# Designing a nanobody against a Gemmataceae carboxypeptidase regulatory-like domain protein

How does a binder grip a surface with few large side chains? This site, on a carboxypeptidase regulatory-like domain-containing protein from Gemmataceae, offered a run of small residues with exposed backbone, bordered by hydrophobic and charged groups.

Target sequence: MRRFDAGRWPVLLVVALVGCGGGKPTGTVAGTVSYNGGPVHSGSLNLISTSGAAALAKIGDGGAFKVDGELPAGDYTAYVTPPVPEPLPPGTKAAAPKKFEVPAKYQAPTTSGTTVTVQSGSNDLKVDFR

Starting nanobody (VHH): QVQLQESGGGLVQPGGSLRLSCAASGFTLSDYVIGWFRQAPGKEREFVAASIPIAGITNYADSVKGRFTISTDNAKNTVYLQMNSLNSGDTAVYYCAARPPGPYGFDDAENYDYWGQGTQVTVSS

This is the structural model for those sequences.
Amino acid sequence: MRRFDAGRWPVLLVVALVGCGGGKPTGTVAGTVSYNGGPVHSGSLNLISTSGAAALAKIGDGGAFKVDGELPAGDYTAYVTPPVPEPLPPGTKAAAPKKFEVPAKYQAPTTSGTTVTVQSGSNDLKVDFR
Amino acid sequence: QVQLQESGGGLVQPGGSLRLSCAASGFTLSDYVIGWFRQAPGKEREFVAASIPIAGITNYADSVKGRFTISTDNAKNTVYLQMNSLNSGDTAVYYCAARPPGPYGFDDAENYDYWGQGTQVTVSS
């Protein structure tokens, strides 16, 4: 690789210092979230591992979620957090609080009891809270 | 401004105990991943123990399991490392470190944003 401009060649490519240095297997994570047999329609899926990694993914149509980037392989506790309400315009009457469809047990990592496994490569997880 | 300050190091005989403290200022400790690392002369820094206090998760390097215990006092914004049954292999400078949650393992020292200055632990008769 050669660059003749300005003596700052090369680009440093950021050559990929590359994961080779890290060495740990990682995977992409997507899938669906359900509760009691039906899709969870809002909120965020949280994944947190006993090895220290964490991720957050918004839950969309049909319970679908996708984590941006890759996660280290391993076991993760899954839990959901309710959606953050949008700010209301001034003068708007606040609606009654809407009940989030997933019970409080599954809204914290210490009580959820729900585990998923991330493998290296592509992961399509079906996260079901019962 | 974020600061971590370790204390509690010192000289101890083999089989003895020490408790290290890491006081955090400028952030709420329970919002972070907190790790303990150590470095002996001429060796690479190694992972010792870590906690995610809000998640109730702790993890330990194999070499210290059963001997070291990490704990947190949220009211004092402080994390502790209780070190029991110390041996000469535990001699090192001990560092506490903190990072936000992210897609990194506890042992990924390169991904910790904040580090204390270190406290020396020496196990010698």

All structures and binding effects here were computed, not measured in a laboratory. Numbering is sequential along each chain, without an antibody scheme.

Initially, the binder's CDR2 rested against target I48, G52 and P109 and hydrogen-bonded to T50. Its CDR3 hydrogen-bonded along the target backbone from S51 to A54, while binder D107 and D108 formed salt bridges with target K24. Each mutant was made from, and compared with, the best design so far, called the working design.

1. When A55L was applied to the binder, predicted binding went down. In CDR2, A55 had rested against target P109, whereas the leucine mutant could not be placed reliably. The larger side chain may have lacked room, and alanine stayed.

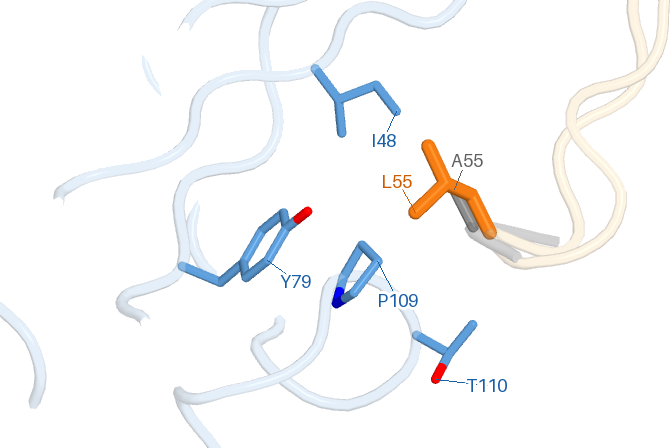
A55L laid onto the earlier pose near target I48, Y79, P109 and T110, with the old side chain gray, the new one orange and target residues blue. Throughout, dashed lines are the polar contacts of just the one model drawn; only those that persist from model to model count as bonds in the text.

2. Introducing I52L/G56A gave an improvement in predicted binding. In CDR2, L52 kept isoleucine's contact with target I48 but lost that with target G52, while position 56 only grazed target T110 before and after. These contacts did not explain the gain, and neither mutation could be credited alone. Both entered the working design.

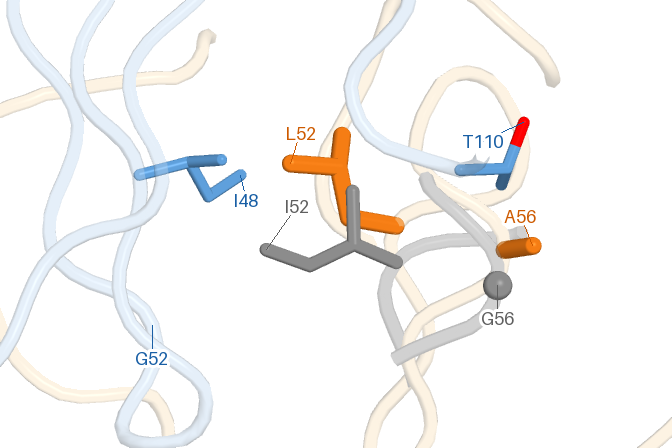
I52L/G56A with target I48, G52 and T110.

3. With L29S/N111D made in this binder, modelled binding to the target fell sharply. Neither L29 in CDR1 nor N111 in CDR3 had consistently touched the target, yet the mutant had no dependable binding mode. One or both may have supported loop shape. The pair was discarded.

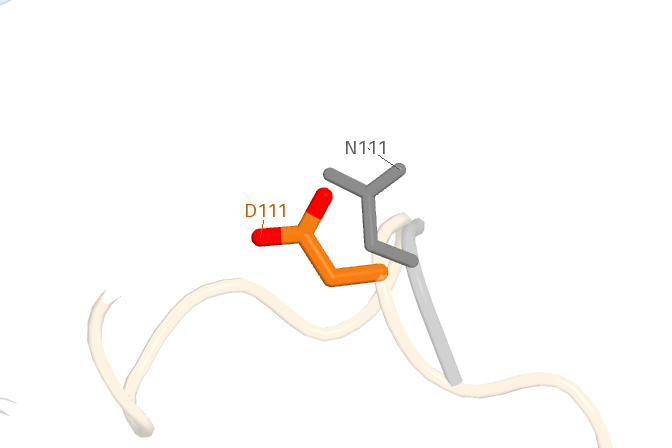
N111D laid onto the earlier pose, with no target residue close enough to draw.

4. The P103V mutant was predicted to engage the target far less strongly than the working design did. P103 in CDR3 had only brushed target A53, A54, E70, L71 and P72, and valine left the binder's placement uncertain. Proline restricts the backbone, so it may have shaped the loop. It was retained.

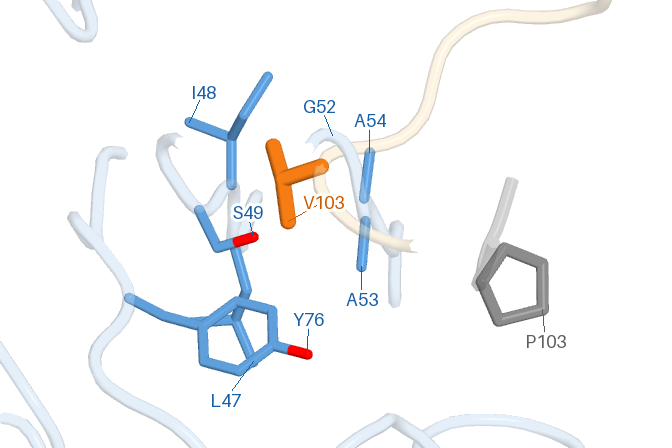
P103V laid onto the earlier pose, with target L47, I48, S49, G52, A53, A54 and Y76.

5. Once G105L was applied, computed binding went up. Glycine at this CDR3 position had scarcely reached target S51 and G52, whereas leucine nestled against K24, S51 and P72. It probably buried nonpolar surface on the proline ring and the lysine's hydrocarbon stem. L105 joined the working design.

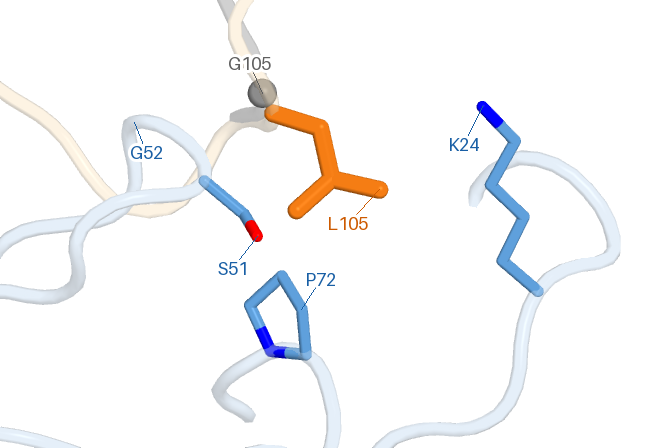
G105L with target K24, S51, G52 and P72.

6. Introducing F106I brought a steep decline in predicted binding. F106 in CDR3 had covered target T50, S51 and G52 while making a backbone hydrogen bond with S51. Isoleucine yielded no trustworthy complex, suggesting that a broad, flat ring suited this stretch of small residues. Phenylalanine stayed.

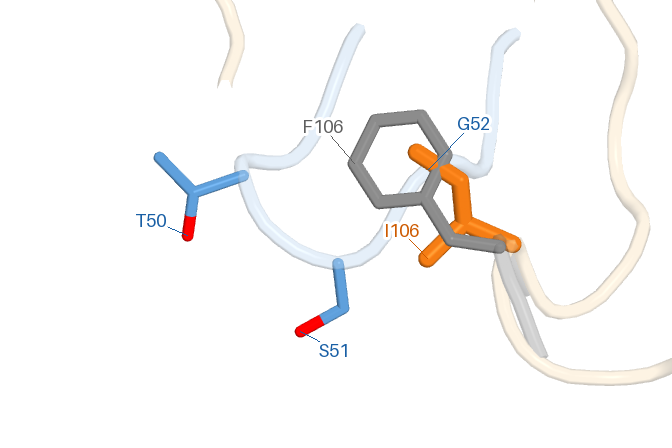
F106I laid onto the earlier pose, with target T50, S51 and G52.

7. When G102I/F106L was made, expected binding dropped heavily. G102 in CDR3 had paired backbone to backbone with target A54, and F106 had covered target T50 to G52. The mutant could not be positioned with confidence and was rejected. Crowding at 102, loss of the ring, or both could have been responsible.

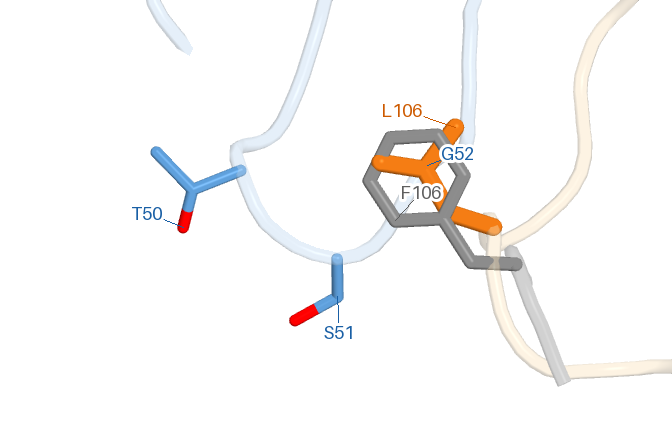
F106L laid onto the earlier pose, with target T50, S51 and G52.

8. The L52I mutant engaged the target more strongly in the predictions than the working design did. This reversion kept the contact with target I48 and regained target G52, perhaps because isoleucine branches closer to the backbone. It also hinted that G56A had driven the earlier gain, although L105 had arrived since. I52 was carried forward with A56 and L105.

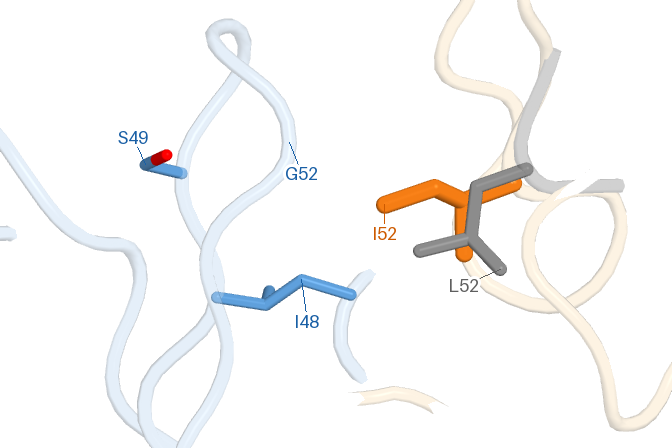
L52I with target I48, S49 and G52.

9. When P103Q was applied, predicted binding went far down. Proline's light contacts around target A53 and P72 gave way to an uncertain placement. A flexible polar residue had now fared like the branched, nonpolar valine, which pointed to a need for proline's compact ring. P103 remained.

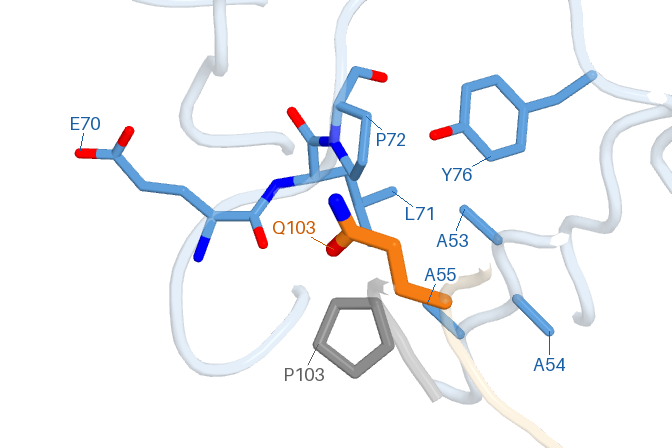
P103Q laid onto the earlier pose, with target A53, A54, A55, E70, L71, P72 and Y76.

10. Introducing P103L/F106V produced a large decline in computed binding. The pair removed both the proline beside target A53 and the aromatic ring over target T50 to G52, and no reliable complex emerged. This agreed with the single mutants at both positions, but the two effects could not be separated. Neither mutation was kept.

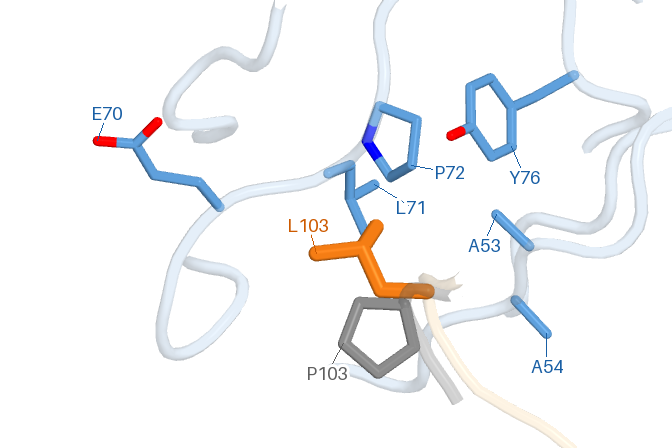
P103L laid onto the earlier pose, with target A53, A54, E70, L71, P72 and Y76.

11. With I57V/G102S made in the binder, modelled binding fell steeply. I57 in CDR2 had by then been touching target I48 and T50, but the shorter valine reached only T50. S102 preserved glycine's backbone bond to target A54. Lost hydrophobic contact or strain from a side chain at 102 could have explained the result. Both mutations were dropped.

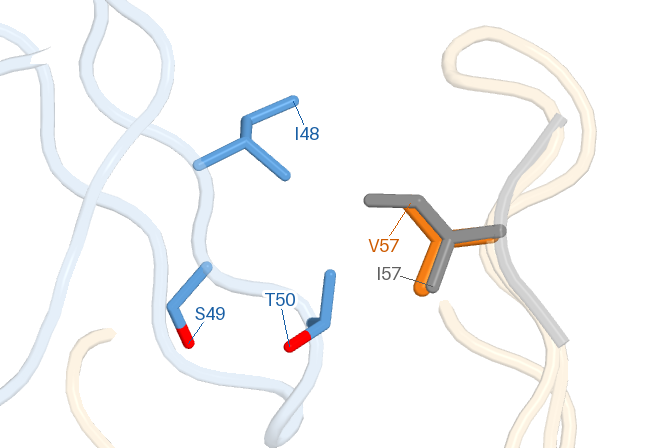
I57V with target I48, S49 and T50.

12. The A55V mutant was predicted to engage the target less strongly than the working design did. Valine kept alanine's contact with target P109 and added I48, so extra contact did not guarantee a gain. Together with A55L, this suggested that the position preferred a small side chain. Alanine stayed.

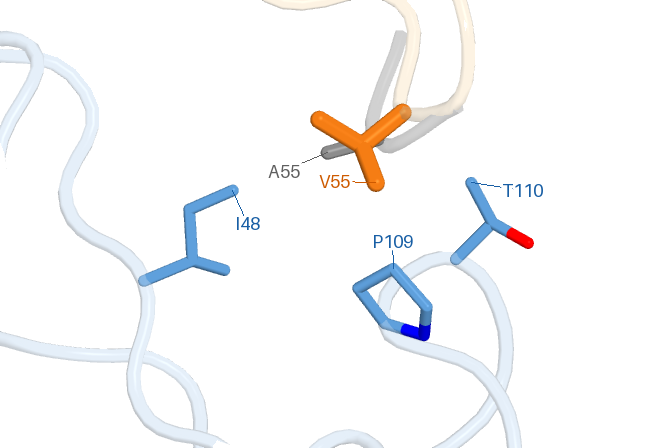
A55V with target I48, P109 and T110.

13. When Y104D was applied, expected binding went down sharply. Y104 in CDR3 had bonded through its backbone to target A53, and the aspartate mutant had no dependable placement. Aspartate could in principle make the same bond, so the loss may have reflected altered loop shape or a poorly accommodated charge. Tyrosine was retained.

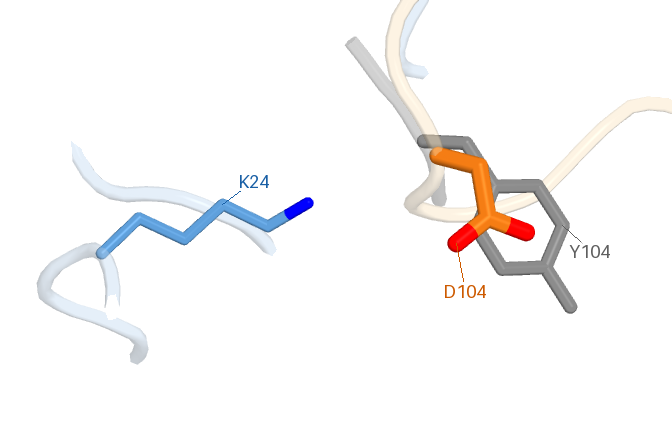
Y104D with target K24.

14. Introducing F106M led to a large decline in predicted binding. Methionine kept the backbone bond to target S51 and still lay against S51 and G52, but no longer against T50. Binder N59 also lost its hydrogen bond to the T50 backbone. The ring apparently helped hold this corner together, and F106 stayed.

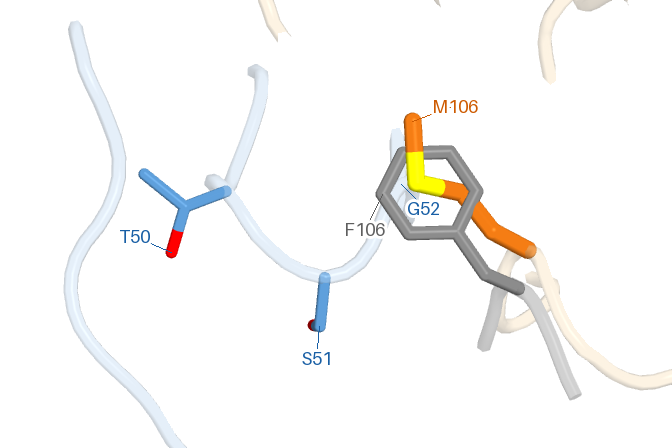
F106M with target T50, S51 and G52.

15. When R99T/F106L was made, computed binding dropped greatly. R99 in CDR3 had hydrogen-bonded to the backbone of target G52, a residue that F106 also covered, and the mutant's placement was unreliable. Threonine was probably too short for that bond, but losing the ring might have sufficed. The pair was rejected.

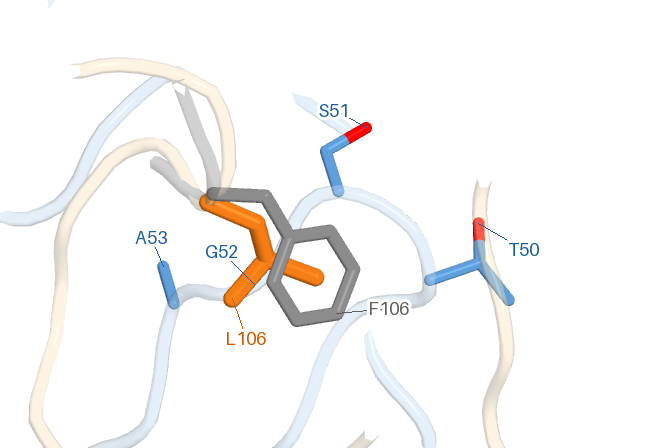
F106L laid onto the earlier pose, with target T50, S51, G52 and A53.

16. The R99M/L105A mutant engaged the target far less strongly in the modelling than the working design did. Methionine could not donate arginine's hydrogen bond to target G52, and alanine lacked leucine's reach toward target K24, S51 and P72. No convincing complex formed, and the loss could not be assigned to either mutation. Neither was kept.

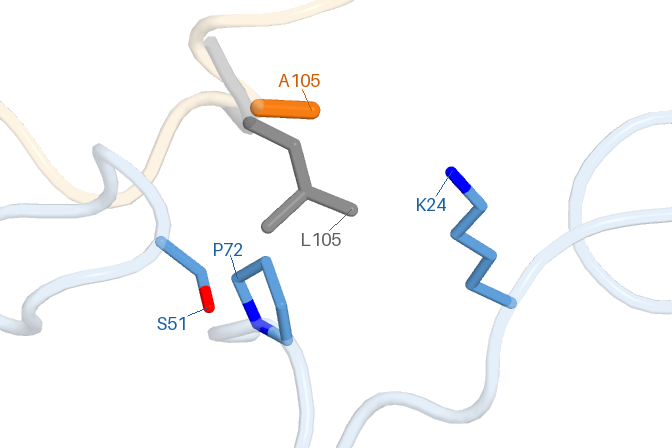
L105A laid onto the earlier pose, with target K24, S51 and P72.

17. Once N59H was applied, predicted binding went down. N59 in CDR2 had hydrogen-bonded to the backbone of target T50, whereas histidine merely grazed that residue. Binder F106 lost its T50 contact too, suggesting that the bulkier side chain disturbed a shared arrangement. Asparagine remained.

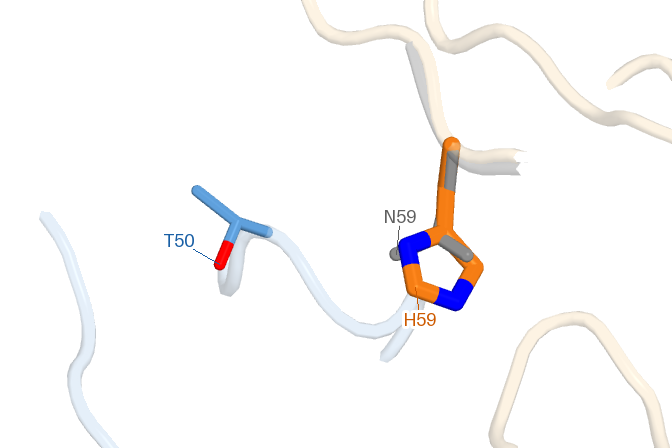
N59H with target T50, the old binder laid onto the new pose.

18. Introducing D107N gave a decline in modelled binding. D107 in CDR3 had formed a salt bridge with target K24, but asparagine made no lasting target contact. Because the two side chains are similar in size, the negative charge was probably what mattered. Aspartate stayed.

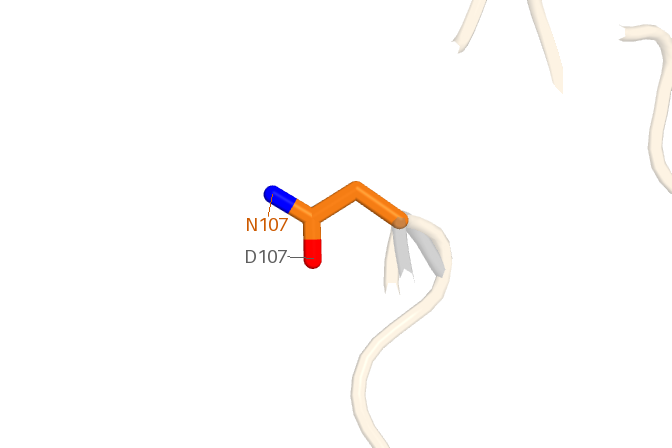
D107N, the old binder laid onto the new pose, with no target residue close enough to draw.

The best design overall was mutant 8, which differed from the start by G56A/G105L. Its predicted binding was far better than the starting nanobody's, although confidence in the modelled interface was only moderate.

Final sequence: QVQLQESGGGLVQPGGSLRLSCAASGFTLSDYVIGWFRQAPGKEREFVAASIPIAAITNYADSVKGRFTISTDNAKNTVYLQMNSLNSGDTAVYYCAARPPGPYLFDDAENYDYWGQGTQVTVSS

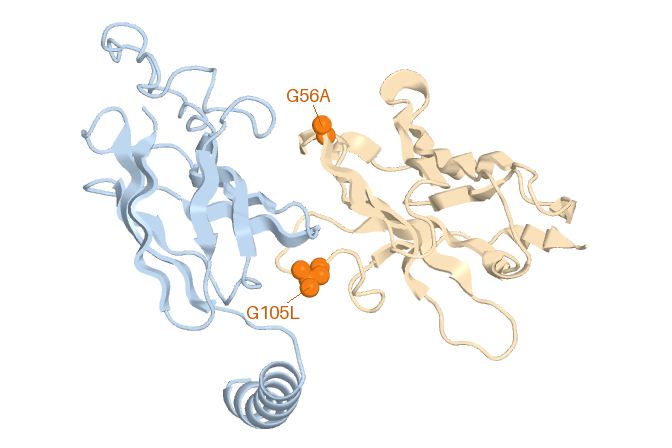
The final complex, with the target pale blue, the binder pale orange and the G56A/G105L side chains as orange spheres.

For this target, the predictions favored a binder that hydrogen-bonded along the exposed backbone from T50 to A54, using the polar side chains of N59 and R99 and the backbones of G102, Y104 and F106. Around those bonds, they favored a phenyl ring at binder position 106, leucine at 105 against target K24 and P72, and a negative charge at 107 facing K24. In CDR2, they favored isoleucine at 52 against target I48 and a small alanine at 55. Support for binder A56, I57, R99 and G102 was less direct, because each changed only alongside another residue.

The predictions argued against adding bulk at binder positions 55 or 59, neutralizing D107, or exchanging F106 for a nonaromatic side chain. They also favored keeping P103 and Y104, whose side chains seemed to matter more than their contacts suggested.